Q: The target is a bacterial AtuA-like ferredoxin-fold domain-containing protein: MSDRVNVRLVDVAHARSGDKGDTANVGVIALRPEWYDLLARELTVERVAGHFRGMIDGPVERFELPNLNALNFLLHGALDGGGTLSLKTDAQGKVYSTALLRMVLHVPADEAERLGLPAAGAA

The starting binder is a nanobody: QLQLVESGGGLVQAGGSLRLSCTASGSYKGIGWFRQGPGKEREFVAYIKVDKGKTYYADSVKGRFTISRDNAKNTLYLQMNSLKSEDTAVYYCAASRGYNLWGNPVWGKGTRVTVSS

In silico complex, binder last:
């Protein structure tokens, strides 16, 4: 069946962020080990860079930490991305992880059922 | 049709220096260097924005590597000093034609750097 369901990233992963110079660091950890492969497939550098359009103006790097069921993203140029976000990144370090967790994944319904993914309601 | 050609790789002794070049046949908004060591994933090295000249470096290379551009030649450089064995990698030039589009950059074919002890 080709139907897809929405899965909110916040419901399947935990994320933490911090800053170092002009670069933001966002770690993403699957809440269950069996969900890691889904995260690795869906959270590509291209999709993450697209999600942060307007917030960063440099390259996005991804590092896979499969032994921790985690992905780590470096968002270069995040402090120079402009607006109020660049002024806030030093205070809490939470802006980028909160922003990333707003992503919605579009997953085949049969895969979501097999993995026990918490489906998001209609937005 | 942006194309990128790297050159300047080679064998160099630890503590030595090497300068990489990347000649572009087109325009871009940002350009940088990435590298892939044996058995490792590709990693960011350095990046420069065309419009403002702002530079960014990976922590592992700060203070040792310097990125620069020659606008007249449409050429990007990476000056690598105090080289270490962990700098051994294929170095790739990569460019983006728009802000926040680094998720799908144009890549060169790479140039190999080997640092011997």
């Amino acid at each position: 069946m080709s139907d897809r369901v929405n899965v909110r990233l916040v419901d399947v992963a935990h994320a933490r962020s911090g800053d170092k110079g002009d670069t933001a660091n966002v770690g993403v950890i699957a809440l269950r080990p069996e969900w890691y492969d889904l995260l690795a497939r869906e959270l590509t550098v291209e999709r993450v860079a697209g999600h942060f359009r307007g917030m960063i103006d440099g390259p996005v790097e991804r590092f896979e930490l499969p032994n921790l069921n985690a992905l780590n993203f470096l968002l270069h140029g995040a402090l120079d991305g402009g607006g109020t976000l660049s002024l806030k990144t030093d205070a809490q370090g939470k802006v980028y992880s909160t922003a990333l967790l707003r992503m919605v994944l579009h997953v085949p319904a049969d895969e979501a059922e097999r993995l026990g993914l918490p489906a998001a309601g209609a937005a | 049709q942006l194309q990128l050609v790297e050159s300047g790789g080679g064998l160099v002794q630890a503590g030595g220096s090497l300068r990489l070049s990347c000649t572009a046949s087109g325009s871009y908004k940002g350009i940088g260097w990435f590298r892939q060591g044996p058995g490792k994933e590709r990693e960011f090295v350095a990046y420069i924005k065309v419009d403002k000249g702002k530079t960014y470096y990976a922590d592992s290379v700060k203070g040792r590597f310097t990125i620069s551009r020659d606008n007249a030649k449409n050429t990007l450089y990476l000056q690598m000093n105090s080289l270490k064995s962990e700098d051994t990698a294929v170095y790739y030039c990569a460019a983006s034609r728009g802000y926040n589009l680094w998720g799908n950059p144009v890549w060169g074919k790479g140039t190999r750097v080997t640092v011997s002890s």

How does it sit on the target?

A: All structures and effects on binding here are computed, drawn from a model's assessment of the interface rather than from measurement. Numbering runs sequentially along each chain, not by an antibody scheme.

The binder's Phe44, Tyr47 and Trp102 gather around a target strand carrying Gly58, Pro59 and Glu61. Binder Tyr47 also hydrogen-bonds to the backbone of Asp57 in a target loop. The binder's Lys49 and Lys54 form salt bridges with target Asp57 and Asp22, respectively. Binder Tyr56 rests against target Asp22 and Gly77, binder Asn100 meets target Arg53, and binder Glu41 lies near the like charge of target Glu64.

Q: What does W102Y do in the first trial?

A: Predicted affinity is about the same, so the start remains the working design. The tryptophan lies against target Gly58 and Pro59, but the tyrosine variant cannot be placed reliably enough to compare contacts.

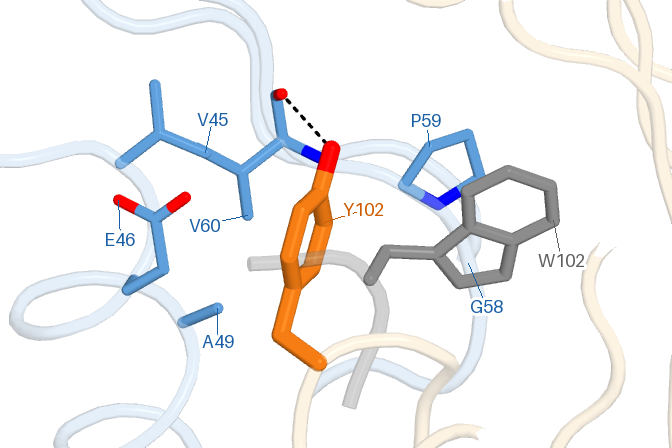
W102Y near target Gly58, Pro59 and Val60, with the old side chain gray, the new one orange and target residues blue. Dashes in these pictures mark polar contacts in a single prediction; the discussion ignores those that don't recur across predictions.

Q: And N100V/W102M?

A: Computed binding holds roughly level, and neither mutation is kept. The original residues touch target Arg53, Gly58 and Pro59. The variant's position is uncertain, so contacts cannot explain the tie.

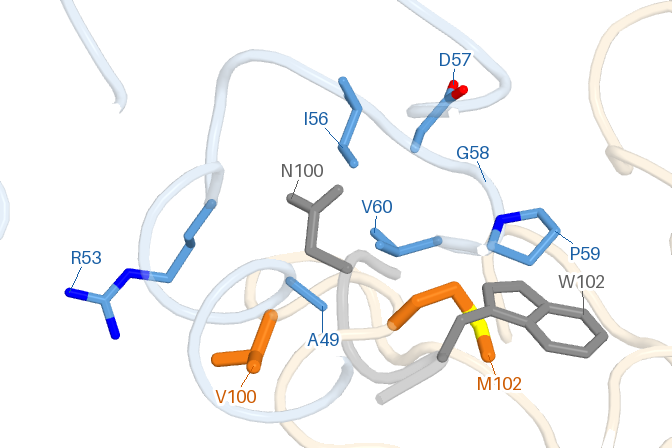
N100V/W102M beside target Arg53, Asp57, Gly58 and Pro59.

Q: How does Y47W fare?

A: It is a poorer predicted binder and is dropped. Binder Tyr47 bonds to the target's Asp57 backbone and covers Gly58 and Pro59. Tryptophan is bulkier and lacks the hydroxyl, which may spoil that fit, though there is no dependable structure to check.

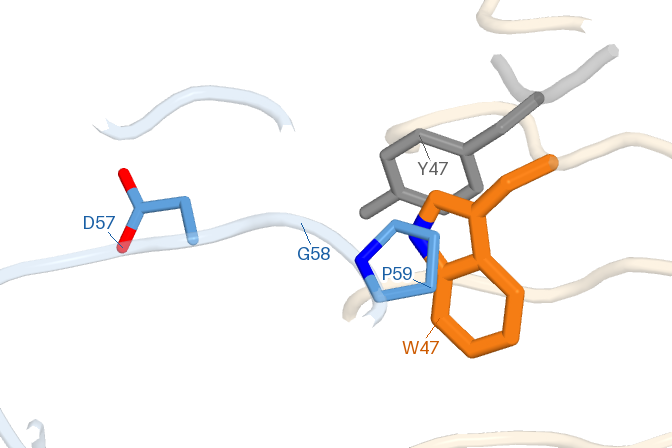
Y47W with target Asp57, Gly58 and Pro59.

Q: What about G30H?

A: Predicted affinity rises, and G30H enters the working design. Glycine has no lasting contact, whereas histidine leans on target Asp57 and hydrogen-bonds to its backbone, plausibly adding an anchor. The binder also resettles: its Tyr99 reaches target Gly50, and its Asn100 touches target Asp57 and bonds to the backbone of target Ala49.

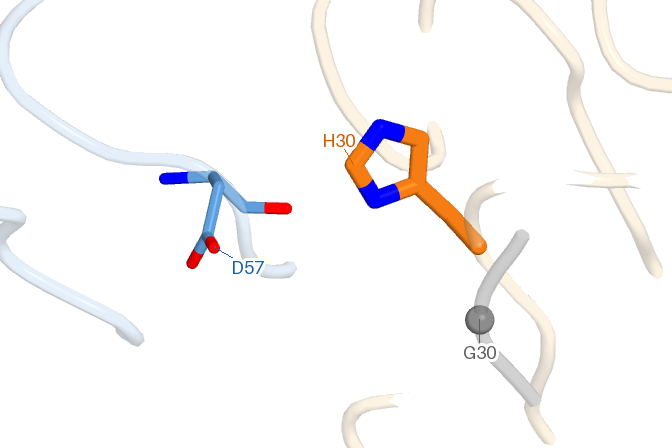
G30H next to target Asp57.

Q: What happens with W102N/G103E?

A: Computed binding goes up, and both mutations are carried forward. In the working design, Trp102 spreads over target Val45, Ala49, Pro59 and Val60. Asparagine still touches Ala49 and Pro59 and adds a hydrogen bond to the Val60 backbone. Binder Glu103 forms a salt bridge with target Arg53, where glycine had no regular partner. Nearby, binder Tyr47 gains a bond to target Asp57, while binder Tyr99 leaves target Gly50. Either mutation could account for the gain.

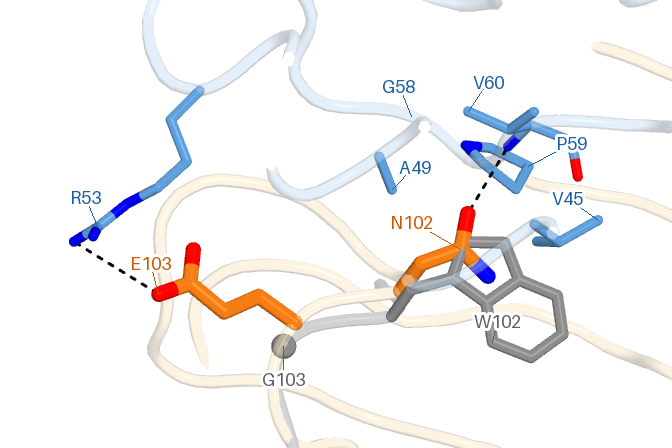
W102N/G103E among target Ala49, Arg53, Pro59 and Val60.

Q: How about K49D/N100L?

A: This is a far poorer predicted binder, so it is set aside. Binder Lys49 pairs with target Asp22 and Asp57, while aspartate only grazes Asp57 and is probably repelled by these acids. Leucine at binder position 100 fits against the target but gives up asparagine's bond to the target's Ala49 backbone. The binder's His30 and Tyr47 lose their backbone bonds too. The trial cannot separate the two mutations.

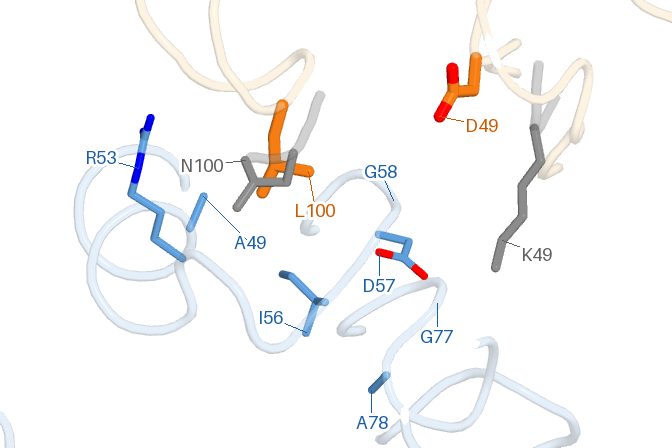
K49D/N100L with target Ala49, Ile56, Asp57 and Gly77.

Q: What comes of K54S?

A: It is superior by the score and joins the working design. Serine gives up the salt bridge to target Asp22 and finds no stable contact, while binder Lys49 newly touches target Gly77. These contacts do not readily explain the gain.

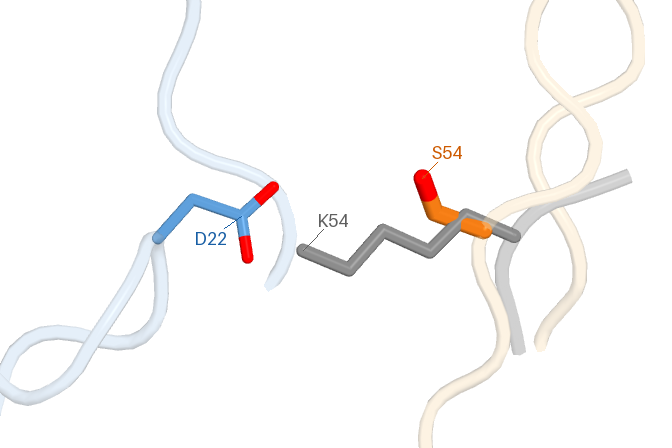
K54S near target Asp22.

Q: And Y56R/E103I?

A: Predicted affinity falls sharply, and the working design stands. Binder Tyr56 hydrogen-bonds to target Asp22 and nestles against His76 and Gly77. Arginine forms salt bridges with target Asp22 and Asp57 but leaves His76. Binder Ile103 touches target Glu46 and cannot pair with Arg53. The binder moves, and its His30 loses target Asp57, so the new salt bridges apparently fail to cover the losses.

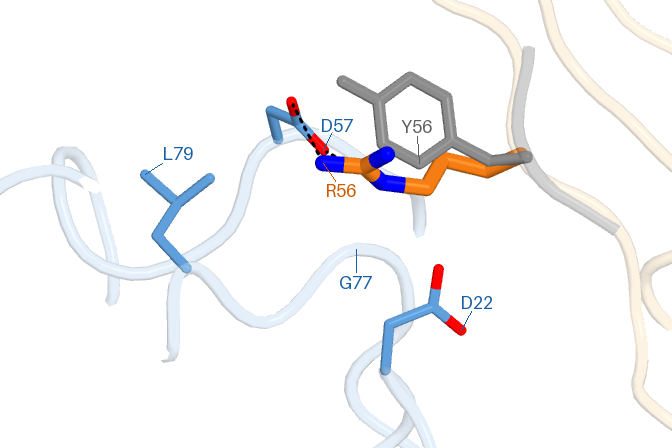
Y56R near target Asp22, Asp57 and Gly77, with the old binder laid onto the new pose.

Q: What does Y47L/N102H give?

A: Computed binding goes down steeply, and neither is kept. Leucine touches target Asp57 but loses tyrosine's hydrogen bonds there and its cover of Gly58 and Pro59. Histidine preserves asparagine's bond to target Val60 and also reaches Val45. That suggests the loss of binder Tyr47 matters more, though the pair leaves this unproven.

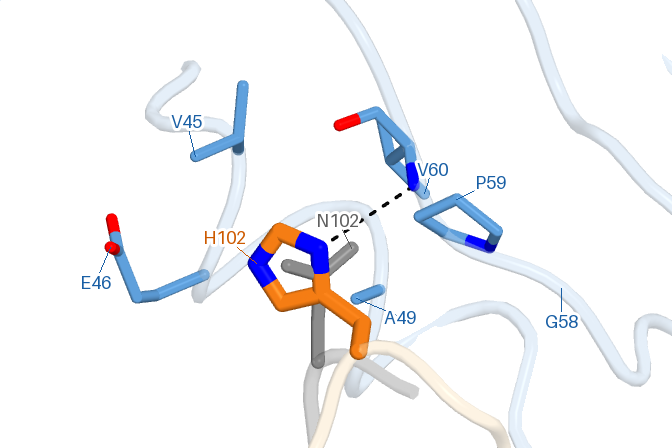
N102H beside target Val45, Ala49, Pro59 and Val60.

Q: How does L101W compare?

A: It is far inferior by the score and is discarded. Both residues make a backbone-to-backbone hydrogen bond with target Asp57 and lie over Gly58 and Pro59. Elsewhere, contacts are reshuffled: binder His30 and Tyr47 lose bonds to target Asp57, and binder Phe44 leaves target Glu61. The large ring may fit only at its neighbours' expense.

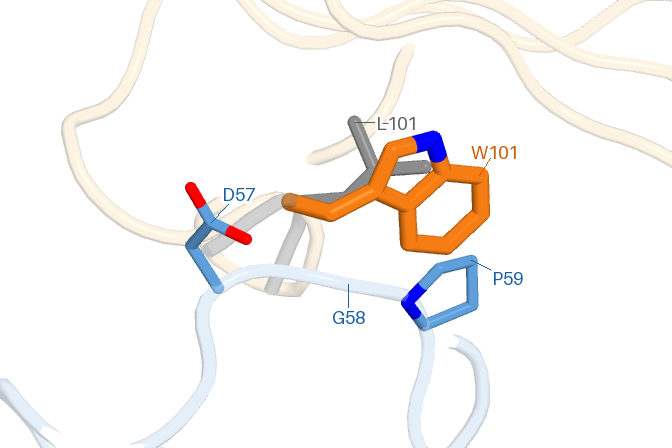
L101W with target Asp57, Gly58 and Pro59.

Q: What about H30N/N102Y?

A: Predicted affinity falls, so the pair is left behind. Asparagine at binder position 30 loses histidine's hold on target Asp57, perhaps for lack of reach. Binder Tyr102 retains the contacts with target Ala49, Pro59 and Val60. The binder also repositions, costing its Tyr47 the bonds to target Asp57 and bringing its Asp59 near the like charge of target Glu61.

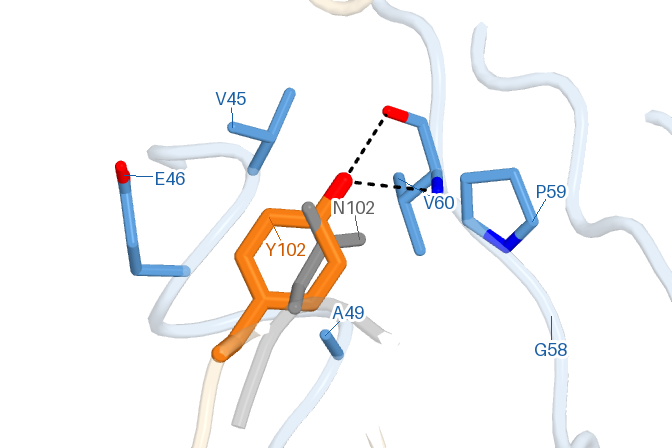
N102Y near target Ala49, Pro59 and Val60.

Q: And Y99D/L101P?

A: The result is a much poorer predicted binder, and it is not adopted. Aspartate loses tyrosine's contact with target Arg53. Proline still covers target Gly58 and Pro59, but leucine's backbone bond to Asp57 disappears, probably because proline has no amide hydrogen to donate. The binder settles differently, with its His30 off target Asp57.

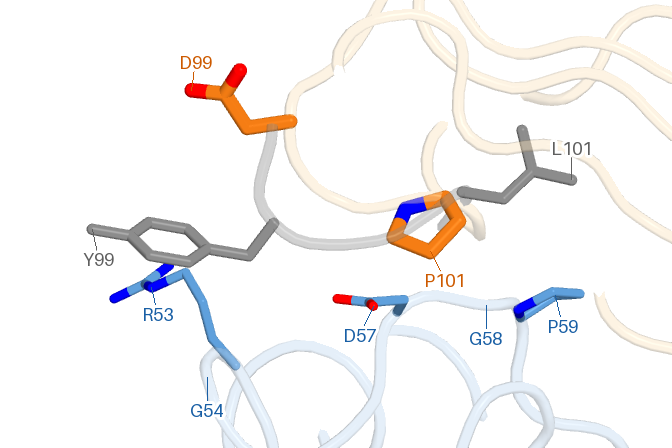
Y99D/L101P alongside target Arg53, Asp57, Gly58 and Pro59.

Q: What is the effect of N100T?

A: Computed binding goes down, so the binder keeps Asn100. Asparagine bonds to the target's Ala49 backbone and touches its Ile56 and Asp57, whereas threonine meets only Asp57. The shorter, branched side chain seems unable to span from loop to helix.

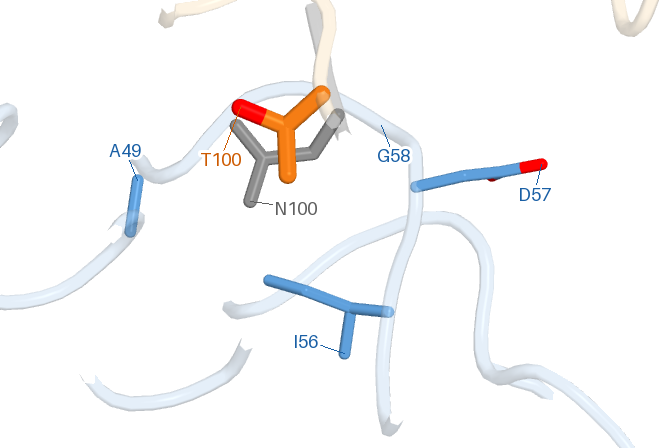
N100T with target Ala49, Ile56 and Asp57.

Q: How does Y47R/N102S turn out?

A: By the score it is far inferior, and the working design is unchanged. The mutations replace the ring covering target Gly58 and Pro59 and the asparagine bonded to target Val60. No trustworthy placement emerges, so what the new residues do is unknown.

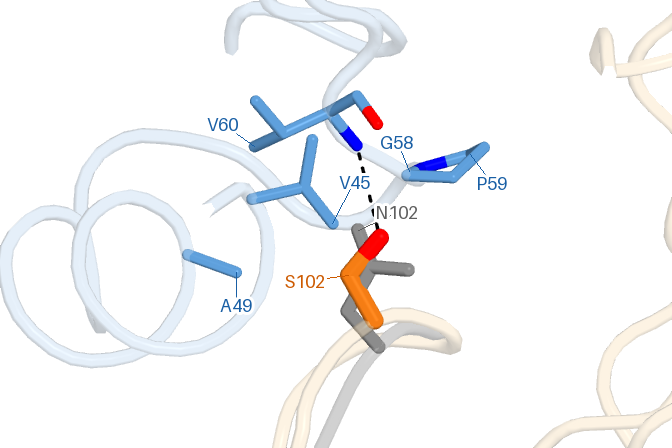
N102S beside target Ala49, Pro59 and Val60.

Q: What happens with Y56H?

A: Predicted affinity falls a long way, and binder Tyr56 stays. Histidine keeps the hydrogen bond to target Asp22 but loses His76 and Gly77, while binder Lys49 lets go of target Asp22 and Gly77. The larger ring's fit thus appears to matter beyond the hydrogen bond.

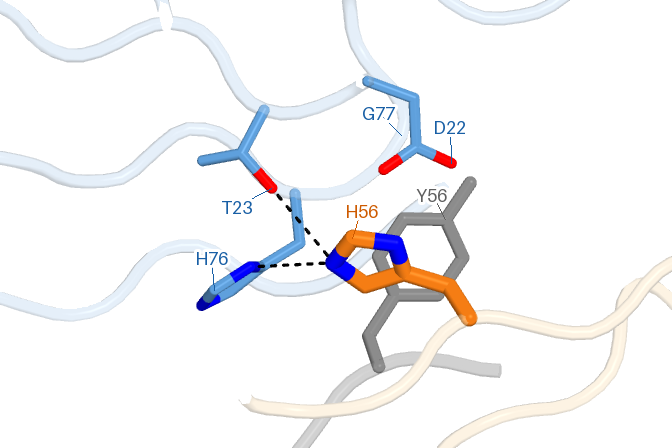
Y56H among target Asp22, His76 and Gly77.

Q: And Y99P/L101I?

A: This is a better predicted binder and becomes the working design. Proline touches target Arg53 as tyrosine does, and isoleucine keeps leucine's backbone bond to target Asp57 and its cover of Gly58 and Pro59. Binder Asn102 gains a bond to the target's Gly58 backbone and closer contact with Val60, although binder His30 and Tyr47 lose bonds to target Asp57. Proline and the beta-branched isoleucine may stiffen the binder's loop in a useful shape, but neither can be credited alone.

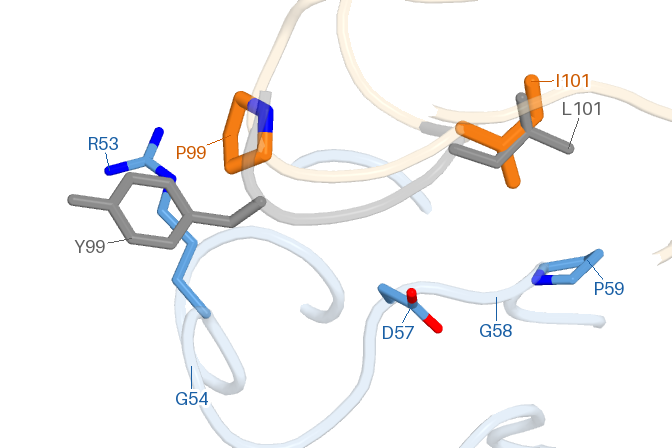
Y99P/L101I with target Arg53, Asp57, Gly58 and Pro59.

Q: What does I101V/E103D do?

A: Computed binding goes down markedly, and neither is retained. Both shorter residues preserve the old contacts, including the backbone bond to target Asp57 and the salt bridge to target Arg53. Between them, however, binder Asn102 loses target Val45, Pro59 and its bond to Val60. Holding the same partners with shorter side chains may pull the loop out of place.

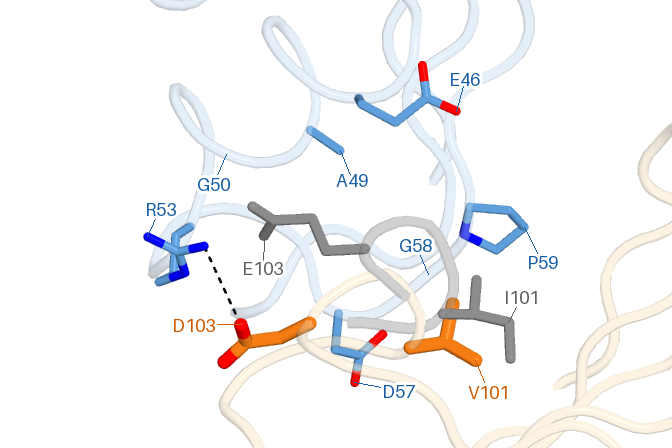
I101V/E103D near target Arg53, Asp57, Gly58 and Pro59.

Q: How about Y56E?

A: It is a far poorer predicted binder and is rejected. Glutamate removes the ring that meets target Asp22, His76 and Gly77, and may be repelled by Asp22. That reading is tentative, since the variant's position is unresolved.

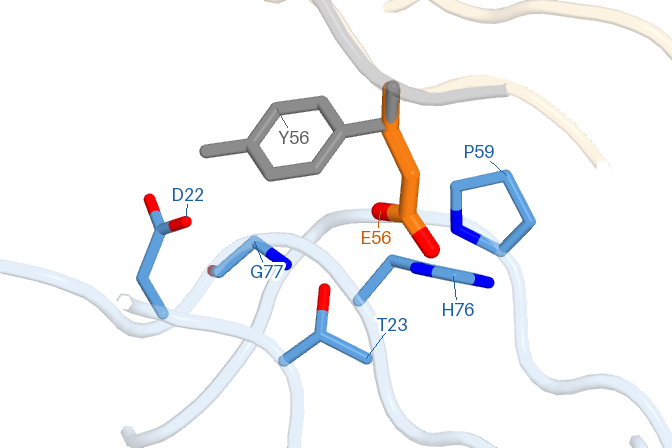
Y56E near target Asp22, His76 and Gly77, with the variant laid onto the earlier design's pose.

Q: Which design comes out on top?

A: The one carrying G30H/K54S/Y99P/L101I/W102N/G103E, a far better predicted binder than the start, with a confidently modelled interface: QLQLVESGGGLVQAGGSLRLSCTASGSYKHIGWFRQGPGKEREFVAYIKVDKGSTYYADSVKGRFTISRDNAKNTLYLQMNSLKSEDTAVYYCAASRGPNINENPVWGKGTRVTVSS

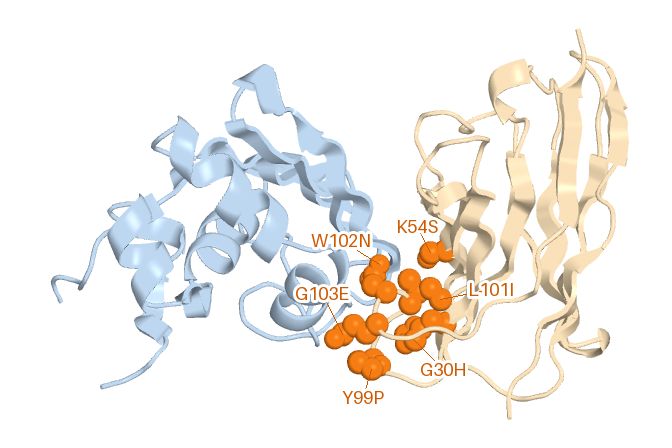
The whole final complex, with the target pale blue, the binder pale orange and side chains that differ from the start as orange spheres.

Q: What does this target want from a binder?

A: The predictions favor covering the target's Asp57 to Val60 stretch while bonding to its backbone. Binder Tyr47 and Ile101 supply aromatic and medium-sized aliphatic cover for target Gly58 and Pro59, with binder Phe44 alongside and binder His30 against target Asp57. The binder's Ile101 backbone bonds to target Asp57, and its small, polar Asn102 bonds to target Gly58 and Val60.

On one flank, the predictions favor a long acidic side chain, binder Glu103, opposite target Arg53, in a binder loop that also carries Pro99 and Asn100. On the other, they favor binder Tyr56 against target Asp22, His76 and Gly77, with the binder's positive Lys49 and Lys52 facing target Asp57 and Asp80. At binder position 54, small neutral serine is preferred to lysine.

Single mutations argue against tryptophan at binder positions 47 and 101, threonine at 100, and histidine or glutamate at 56. Paired mutations suggest, less firmly, avoiding an acid at binder position 49, proline at 101, loss of the rings at 30 and 47, and shortening 101 and 103 together.